Target sequence, a cystatin from Cyprinoidei: MNTEMLKCGEWTPEEPITPEEEDICLKMKSDIEKKAGVTFKAYIPLSFRTQLVSGTNHLVKVYVGVGVCVHAMIYEALPCSGRKMTVTGVQHPKIACEPLIPFGH

Starting nanobody (VHH) sequence: EVQLVESGGGLVQPGRSLTLSCAASGSTSGVAFAGWYRQAPGKQRELVAAIGVRSIYYADSVKGRFTISRDNAKNSIYLQMNSLRPEDTALYYCARFIVGGGVYIYWGQGTQVTVSS

Predicted starting complex, target first:
């Protein structure tokens, strides 16, 4: 079995932020702040994981303070559904070294 | 393993400028962001400036006076500090956040900046 292959429903390993995932984090900043109940002065995306579903779930780690991160779940709908993005969950505060663990439910 | 070395600190008069440098050795892959922190006596360490893939952050207290930059060929980041004030006096640290199975934070030893008449 190819251990690098992304299967539907599986989460990728935690990867360093890319320009594309950074753009998503920046676009969704105010929605993440709303769920976290705070406004972040520092907001620097660090890493992400993705899961292919009917659309894509993005689990992102964003640095928001000295030693503090937020983990956010962002659903991106399929292109045919307009790629609408929704923040479905937030975990804050987190420590930067805490792994990105899928959450929900 | 990554080793970070800061330089460029010193004693300067208010209103003057300094440039801090931070050179990294070792692995450079997986860097999510690099930044400058400072800690004054009796205060908590604070993030001063950071540079991610495309994102740049400055603390409110330094906006318009400090500029962070990066030279990937030299594996270095810089902090240009203009219009220095006594309240900028602190030990300045560079840091790198590296992703590889997790997020790892590497710190330099620090370089002292003292702004005094």
């Amino acid at each position: 079995m190819n251990t690098e292959m992304l299967k539907c429903g599986e989460w990728t390993p935690e990867e360093p932020i890319t320009p594309e995932e950074e753009d998503i984090c920046l676009k969704m900043k105010s929605d993440i702040e709303k769920k976290a109940g705070v406004t972040f002065k520092a907001y620097i995306p660090l890493s992400f994981r993705t899961q292919l579903v009917s659309g894509t779930n993005h689990l992102v780690k964003v640095y928001v303070g000295v030693g503090v991160c937020v983990h956010a779940m962002i659903y991106e709908a399929l292109p045919c559904s307009g790629r609408k993005m929704t923040v479905t969950g937030v975990q804050h505060p987190k420590i930067a070294c805490e792994p990105l663990i899928p959450f929900g439910h | 393993e990554v080793q970070l070395v800061e330089s460029g600190g010193g004693l300067v008069q208010p209103g003057r400028s300094l440039t801090l440098s931070c050179a990294a050795s070792g692995s450079t892959s997986g860097v999510a962001f690099a930044g400058w922190y400072r800690q004054a006596p009796g205060k908590q360490r604070e993030l001063v400036a950071a540079i991610g893939v495309r994102s740049i952050y400055y603390a409110d207290s330094v906006k318009g006076r400090f500029t962070i930059s990066r030279d990937n060929a030299k594996n270095s980041i810089y902090l240009q500090m203009n219009s220095l004030r006594p309240e900028d006096t602190a030990l300045y640290y560079c840091a790198r956040f590296i992703v590889g199975g997790g997020v790892y934070i590497y710190w330099g030893q620090g370089t002292q900046v003292t702004v005094s008449s």

The site centred on a strand surface of the cystatin, where Ile44, Leu46 and Tyr63 formed a hydrophobic patch beside Lys61. Around it lay the target's loop from Glu14 to Thr18, a helix bearing Pro19, Glu22 and Asp23, and loops carrying Lys41 and Ala96. The starting nanobody covered the patch with CDR1, CDR3 and framework side chains, while CDR2 reached the helix.

All structures and binding effects described here were computed, and would need to be confirmed by experiment. Residues are numbered sequentially along each chain, not by an antibody scheme. Each design was compared with the parent sequence, meaning the best one up to that point.

## Design 1: F33L and Y57I

Combining F33L in CDR1 with Y57I in CDR2 was predicted to leave binding about the same. Binder Leu33 still lay against target Ile44 and Leu46 but no longer reached Tyr63. Binder Ile57 kept target Ile44 while giving up Lys41 and Ala42, and the salt bridge from binder Asp60 to that lysine disappeared. New CDR3 contacts may have compensated, including backbone hydrogen bonds from binder Val103 to target Ala96 and Cys97. Neither substitution was kept.

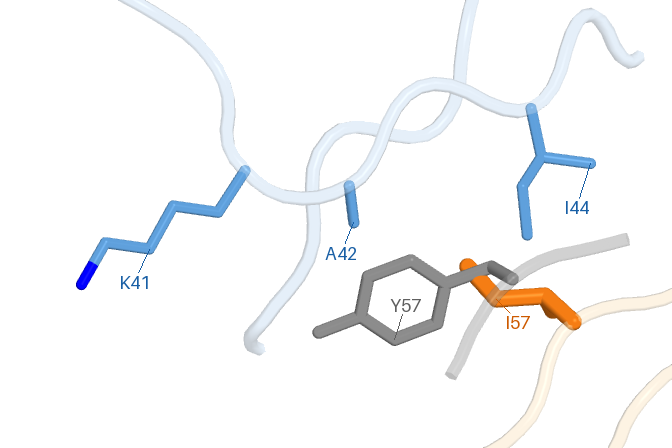
Y57I beside target Lys41, Ala42 and Ile44, with the old side chain in gray, the new one in orange and target residues in blue. Here and below, any dashes link polar atoms that lie close in one sampled model; a bond that most other predictions lack is treated as absent in the text.

## Design 2: G102S and V103I

The CDR3 substitutions G102S and V103I were predicted to diminish binding and were dropped. Binder Gly102 had only grazed target Glu14, whereas serine formed a hydrogen bond to the backbone of target Cys97. Binder Ile103 met target Lys61 and Ala96, just as valine had. These contacts did not explain the decline.

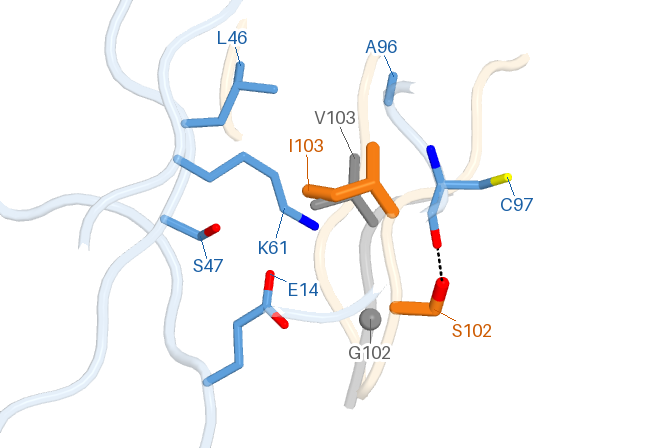
V103I and G102S with target Glu14, Lys61, Ala96 and Cys97.

## Design 3: F97V and G102P

With F97V and G102P, predicted binding diminished, so the parent sequence stayed. The ring of binder Phe97 had rested on target Leu46 and Tyr63, but the short valine hardly reached Leu46. Binder Pro102 made no lasting contact, and binder Arg54 lost its salt bridge to target Glu22. Poorer coverage of the hydrophobic patch or a proline-stiffened CDR3 could have been responsible.

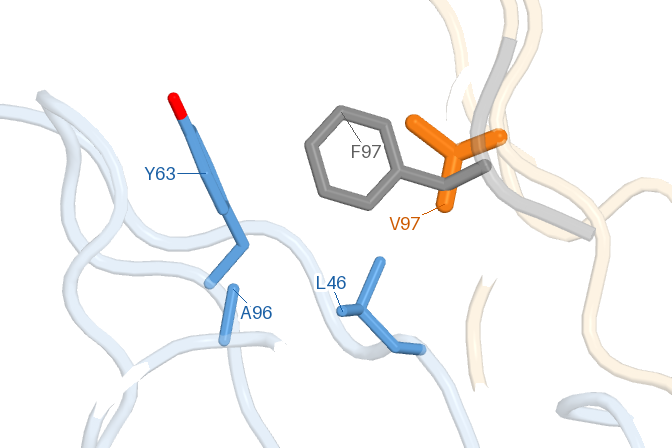
F97V beside target Leu46, Tyr63 and Ala96.

## Design 4: Y57G and F97W

Pairing Y57G with F97W was predicted to diminish binding sharply, and neither was retained. The nanobody could not be placed reliably on the target, leaving its new contacts unknown. Glycine removed the binder side chain that had covered target Lys41, Ala42 and Ile44, while tryptophan added bulk where the binder had met target Leu46 and Tyr63. Either might have disturbed the fit.

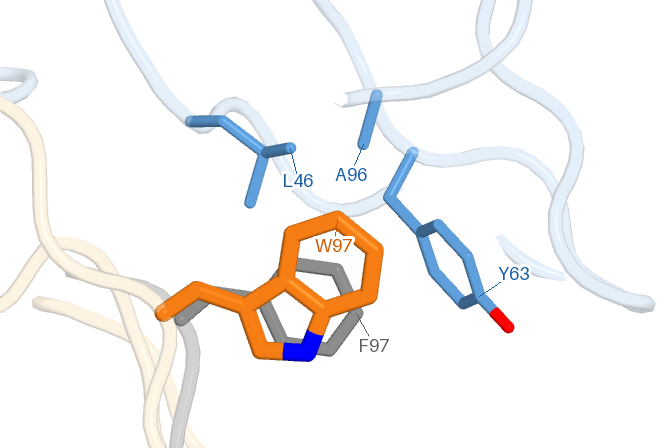
F97W with target Leu46, Tyr63 and Ala96.

## Design 5: V99S and I105F

Little change in binding was predicted for V99S with I105F, both in CDR3. Binder Val99 had touched target Glu14, Glu15, Pro16 and Ser47, of which the smaller serine kept only Pro16. Binder Phe105 reached target Tyr63 from a previously unengaged position, while binder Phe97 lost that same tyrosine. Gains and losses may have cancelled, and the parent sequence stood.

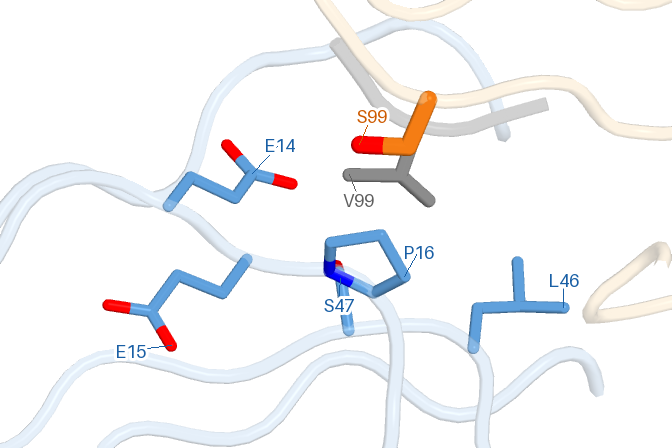
V99S among target Glu14, Glu15, Pro16 and Ser47.

## Design 6: V53I and I105V

Together, V53I and I105V were predicted to boost binding. In CDR2, binder Val53 had contacted target Ile17 and Pro19. Isoleucine, longer by one carbon, kept these and added target Thr18 and Glu22, plausibly filling the corner where loop meets helix. Binder Val105 only brushed target Cys97, and binder Tyr57 slipped off target Ile44. The contacts pointed toward position 53, though the two effects were not separated. Both substitutions entered the parent sequence.

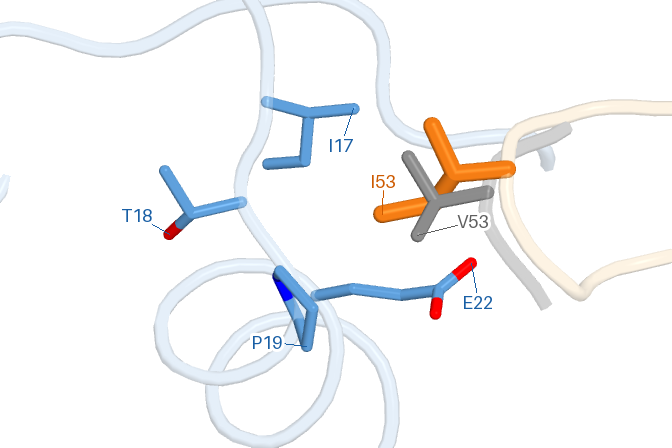
V53I beside target Ile17, Thr18, Pro19 and Glu22.

## Design 7: F33W and R54Y

F33W and R54Y greatly diminished predicted binding and were discarded. No dependable model of the complex emerged. In the parent sequence, binder Phe33 sat on target Ile44, Leu46 and Tyr63, where a larger indole might not fit. Binder Arg54 formed salt bridges with target Glu22 and Asp23, which an uncharged tyrosine could not reproduce.

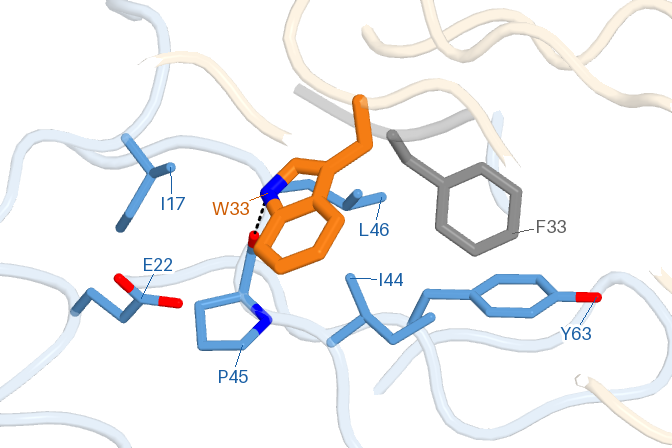
F33W with target residues including Ile44, Pro45, Leu46 and Tyr63.

## Design 8: I53V and V103I

Binding was predicted to diminish steeply when the reversion I53V accompanied V103I. Binder Val53 held only target Pro19, letting go of Ile17, Thr18 and Glu22, while binder Ile103 touched target Lys61 as valine had. Binder Tyr37 and Val99 also lost target Val66 and Glu15, respectively. The result fitted a preference for the longer side chain at 53, but V103I had also featured in an earlier decline. The parent sequence was unchanged.

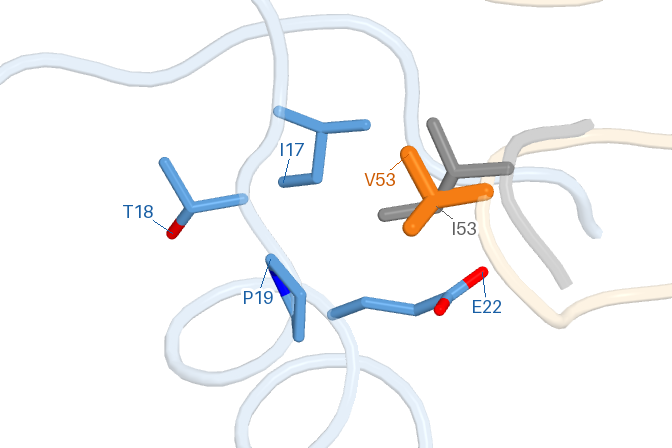
I53V beside target Ile17, Thr18, Pro19 and Glu22.

## Design 9: Y57F and G100R

The design carrying Y57F and G100R was predicted to boost binding and became the parent sequence. Binder Phe57 lay on target Lys41 and Ala42 as tyrosine had, suggesting that this contact did not need the hydroxyl. Binder Arg100, like the glycine before it, had no stable partner. Binder Val103 regained target Ala96, but the contacts otherwise offered little explanation for the gain.

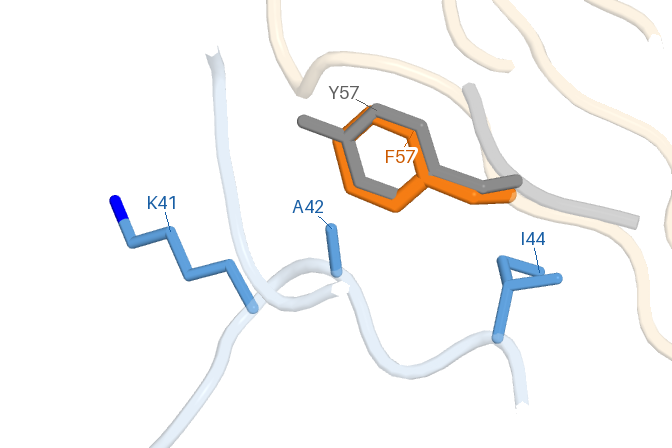
Y57F with target Lys41, Ala42 and Ile44.

## Design 10: F33L and V99N

F33L, this time with V99N, was predicted to diminish binding markedly, and the pair was set aside. Binder Leu33 preserved the contacts with target Ile44, Leu46 and Tyr63. Binder Asn99 kept target Pro16 but lost Glu14, Glu15 and Ser47. Serine had shed the same contacts in design 5 without a net penalty, so that loss alone was an incomplete explanation. The accompanying substitution or the cost of burying an amide may have mattered.

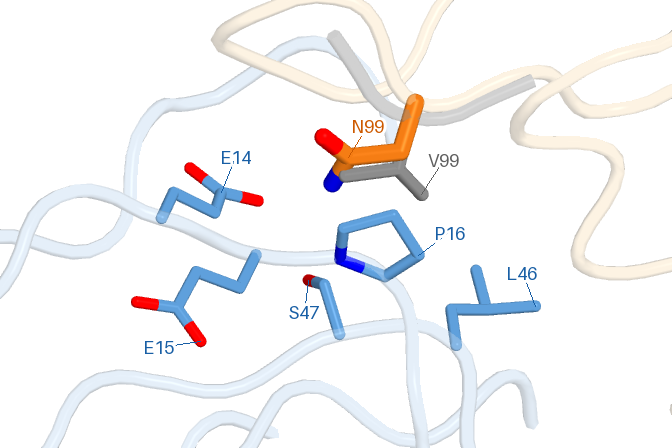
V99N among target Glu14, Glu15, Pro16 and Ser47.

## Design 11: F97Y and V103K

Introducing F97Y and V103K strongly diminished computed binding. Binder Tyr97 formed hydrogen bonds to target Glu14 and Lys61 and stayed on Leu46, but left Tyr63 and Ala96. Binder Lys103 lost valine's hold on target Lys61 and Ala96, perhaps through repulsion between the lysines. The new polar contacts apparently did not repay the lost nonpolar ones, and neither substitution was kept.

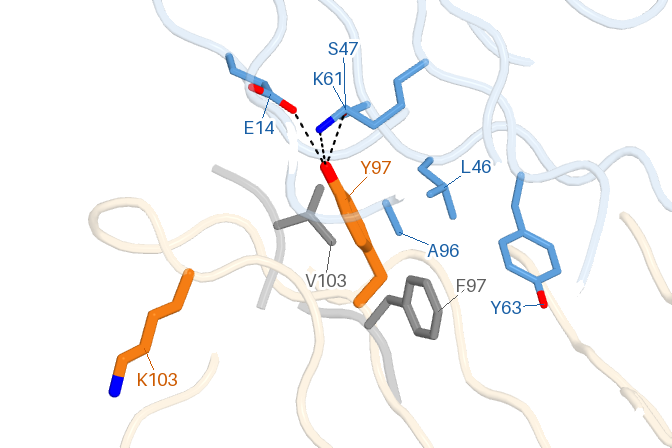
F97Y and V103K with target Glu14, Leu46, Lys61, Tyr63 and Ala96.

## Design 12: F97H and V99E

F97H with V99E was predicted to diminish binding severely, leaving the parent sequence in place. The smaller, more polar His97 of the binder retained target Tyr63 but not Leu46 or Ala96. Binder Glu99 rested only against target Ser47 and brought its negative charge close to target Glu14. Charge repulsion and a less well covered patch probably both contributed.

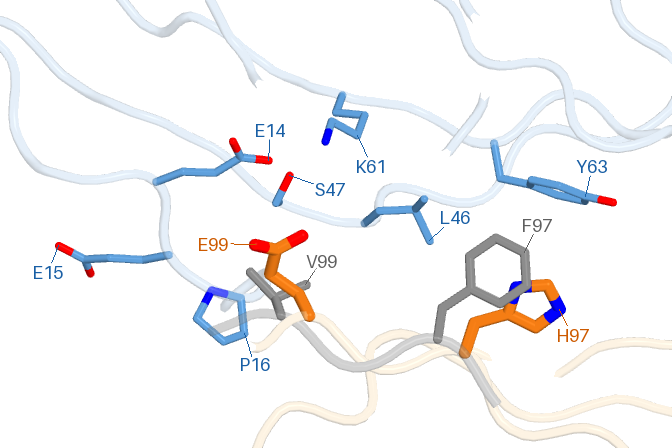
V99E and F97H with target Glu14, Leu46, Ser47 and Tyr63.

## Design 13: F57D and F97Y

For F57D and F97Y, the prediction was greatly diminished binding, and both were dropped. Binder Asp57 left target Lys41 and Ala42, instead touching Ile44 and hydrogen bonding to the backbone of Tyr43. Despite its charge, it formed no salt bridge with target Lys41. Binder Tyr97 kept target Tyr63 and Ala96 but lost Leu46. Added polarity may have been costly at either position.

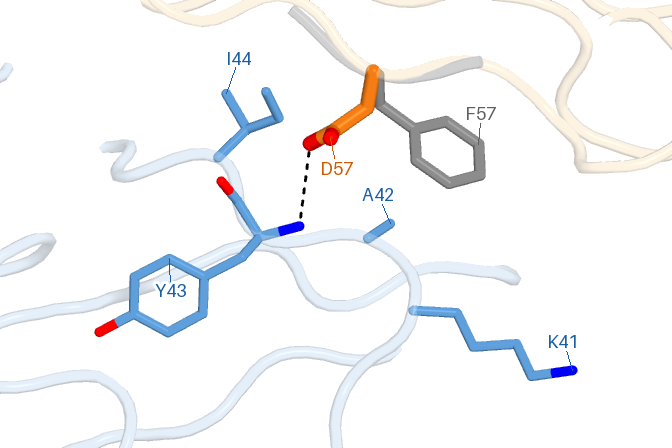
F57D beside target Lys41, Ala42, Tyr43 and Ile44.

## Design 14: F33R and I56L

The substitutions F33R and I56L were expected to diminish binding by a wide margin and were not carried forward. The modelled complex was too uncertain for contacts to be read. Binder Ile56 had only skimmed target Ile44, whereas binder Phe33 had covered the hydrophobic patch, making a charged arginine at 33 the likelier, though unproven, cause.

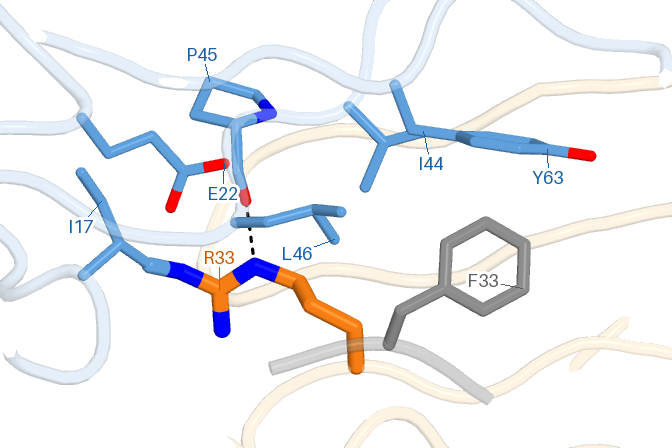
F33R with target residues including Ile44, Pro45, Leu46 and Tyr63.

## Design 15: F57V and F97W

Predicted binding diminished with F57V and F97W, so the parent sequence was retained. Binder Val57 kept target Ala42 and traded Lys41 for Ile44. Binder Trp97 met target Leu46, Tyr63 and Ala96 as phenylalanine had. Farther away, target Glu22 lost its contact with binder Ile53 and its hydrogen bond to the backbone of binder Ser55, suggesting that the altered side-chain sizes had shifted CDR2 against the helix.

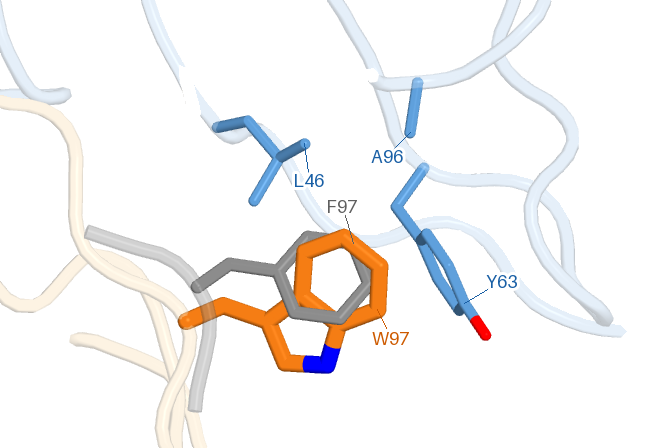
F97W beside target Leu46, Tyr63 and Ala96.

## Design 16: S55R and V103Y

S55R and V103Y were predicted to diminish binding heavily, and neither was adopted. Binder Ser55 had hydrogen bonded to target Glu22 through both backbone and side chain, but arginine abandoned these bonds and leaned on target Leu26. Binder Tyr103 left target Lys61 and spread over Leu46, Ala96 and Cys97. It may have crowded binder Phe97, which lost target Leu46 and Ala96.

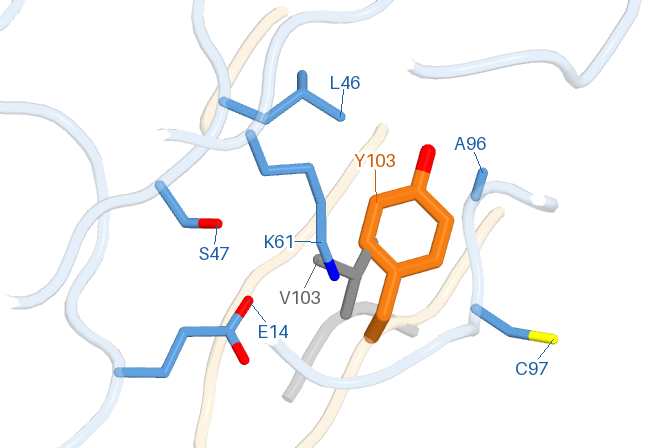
V103Y with target Leu46, Lys61, Ala96 and Cys97.

## Design 17: I56F and F97I

Combining I56F with F97I was predicted to boost binding, and both joined the parent sequence. Binder Phe56 remained at the fringe of target Ile44. Binder Ile97 kept target Leu46 and Tyr63 while releasing Ala96, and binder Val103 gained target Cys97. Isoleucine may have offered the reach that valine lacked at 97 while letting CDR3 settle closer, but neither substitution was tested alone.

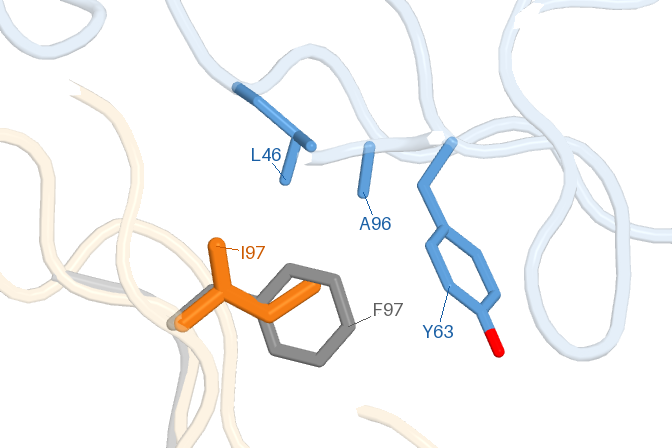
F97I beside target Leu46, Tyr63 and Ala96.

## The resulting nanobody

Design 17 was the best overall, carrying V53I, I56F, Y57F, F97I, G100R and I105V. Together these were predicted to boost binding greatly over the start, and the interface was modelled with confidence.

Final sequence: EVQLVESGGGLVQPGRSLTLSCAASGSTSGVAFAGWYRQAPGKQRELVAAIGIRSFFYADSVKGRFTISRDNAKNSIYLQMNSLRPEDTALYYCARIIVRGGVYVYWGQGTQVTVSS

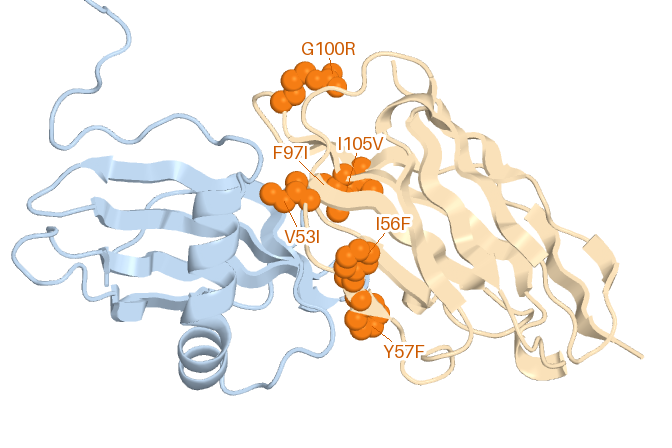
The whole final complex, with the target in pale blue, the binder in pale orange and the side chains that differ from the start as orange spheres.

## What this target wants from a binder

The predictions favored nonpolar side chains of moderate size over target Ile44, Leu46 and Tyr63, supplied by binder Phe33 and Ile97. Around that core, they favored binder Ile53 at the junction of target loop and helix, Phe57 against target Lys41 and Ala42, and compact valines at 99 and 103, beside target Pro16 and Lys61 respectively.

The best design also retained its polar anchors. Binder Arg54 paired with target Glu22 and Asp23, and binder Ser55 hydrogen bonded to that same glutamate. In the binder framework, Tyr37 bonded to target Tyr63 and Asp60 paired with target Lys41, though neither was varied.

Because substitutions came in pairs, preferences at single positions remain inferences, and binder Leu33 and Ser99 were each tolerated in one combination. Within those limits, the predictions favored avoiding tryptophan or arginine at binder position 33, loss of the polar bonds at 54 and 55, and glycine, aspartate or valine at 57. They also weighed against valine, tryptophan or polar rings at 97, asparagine or glutamate at 99, and side chains larger than valine at 103.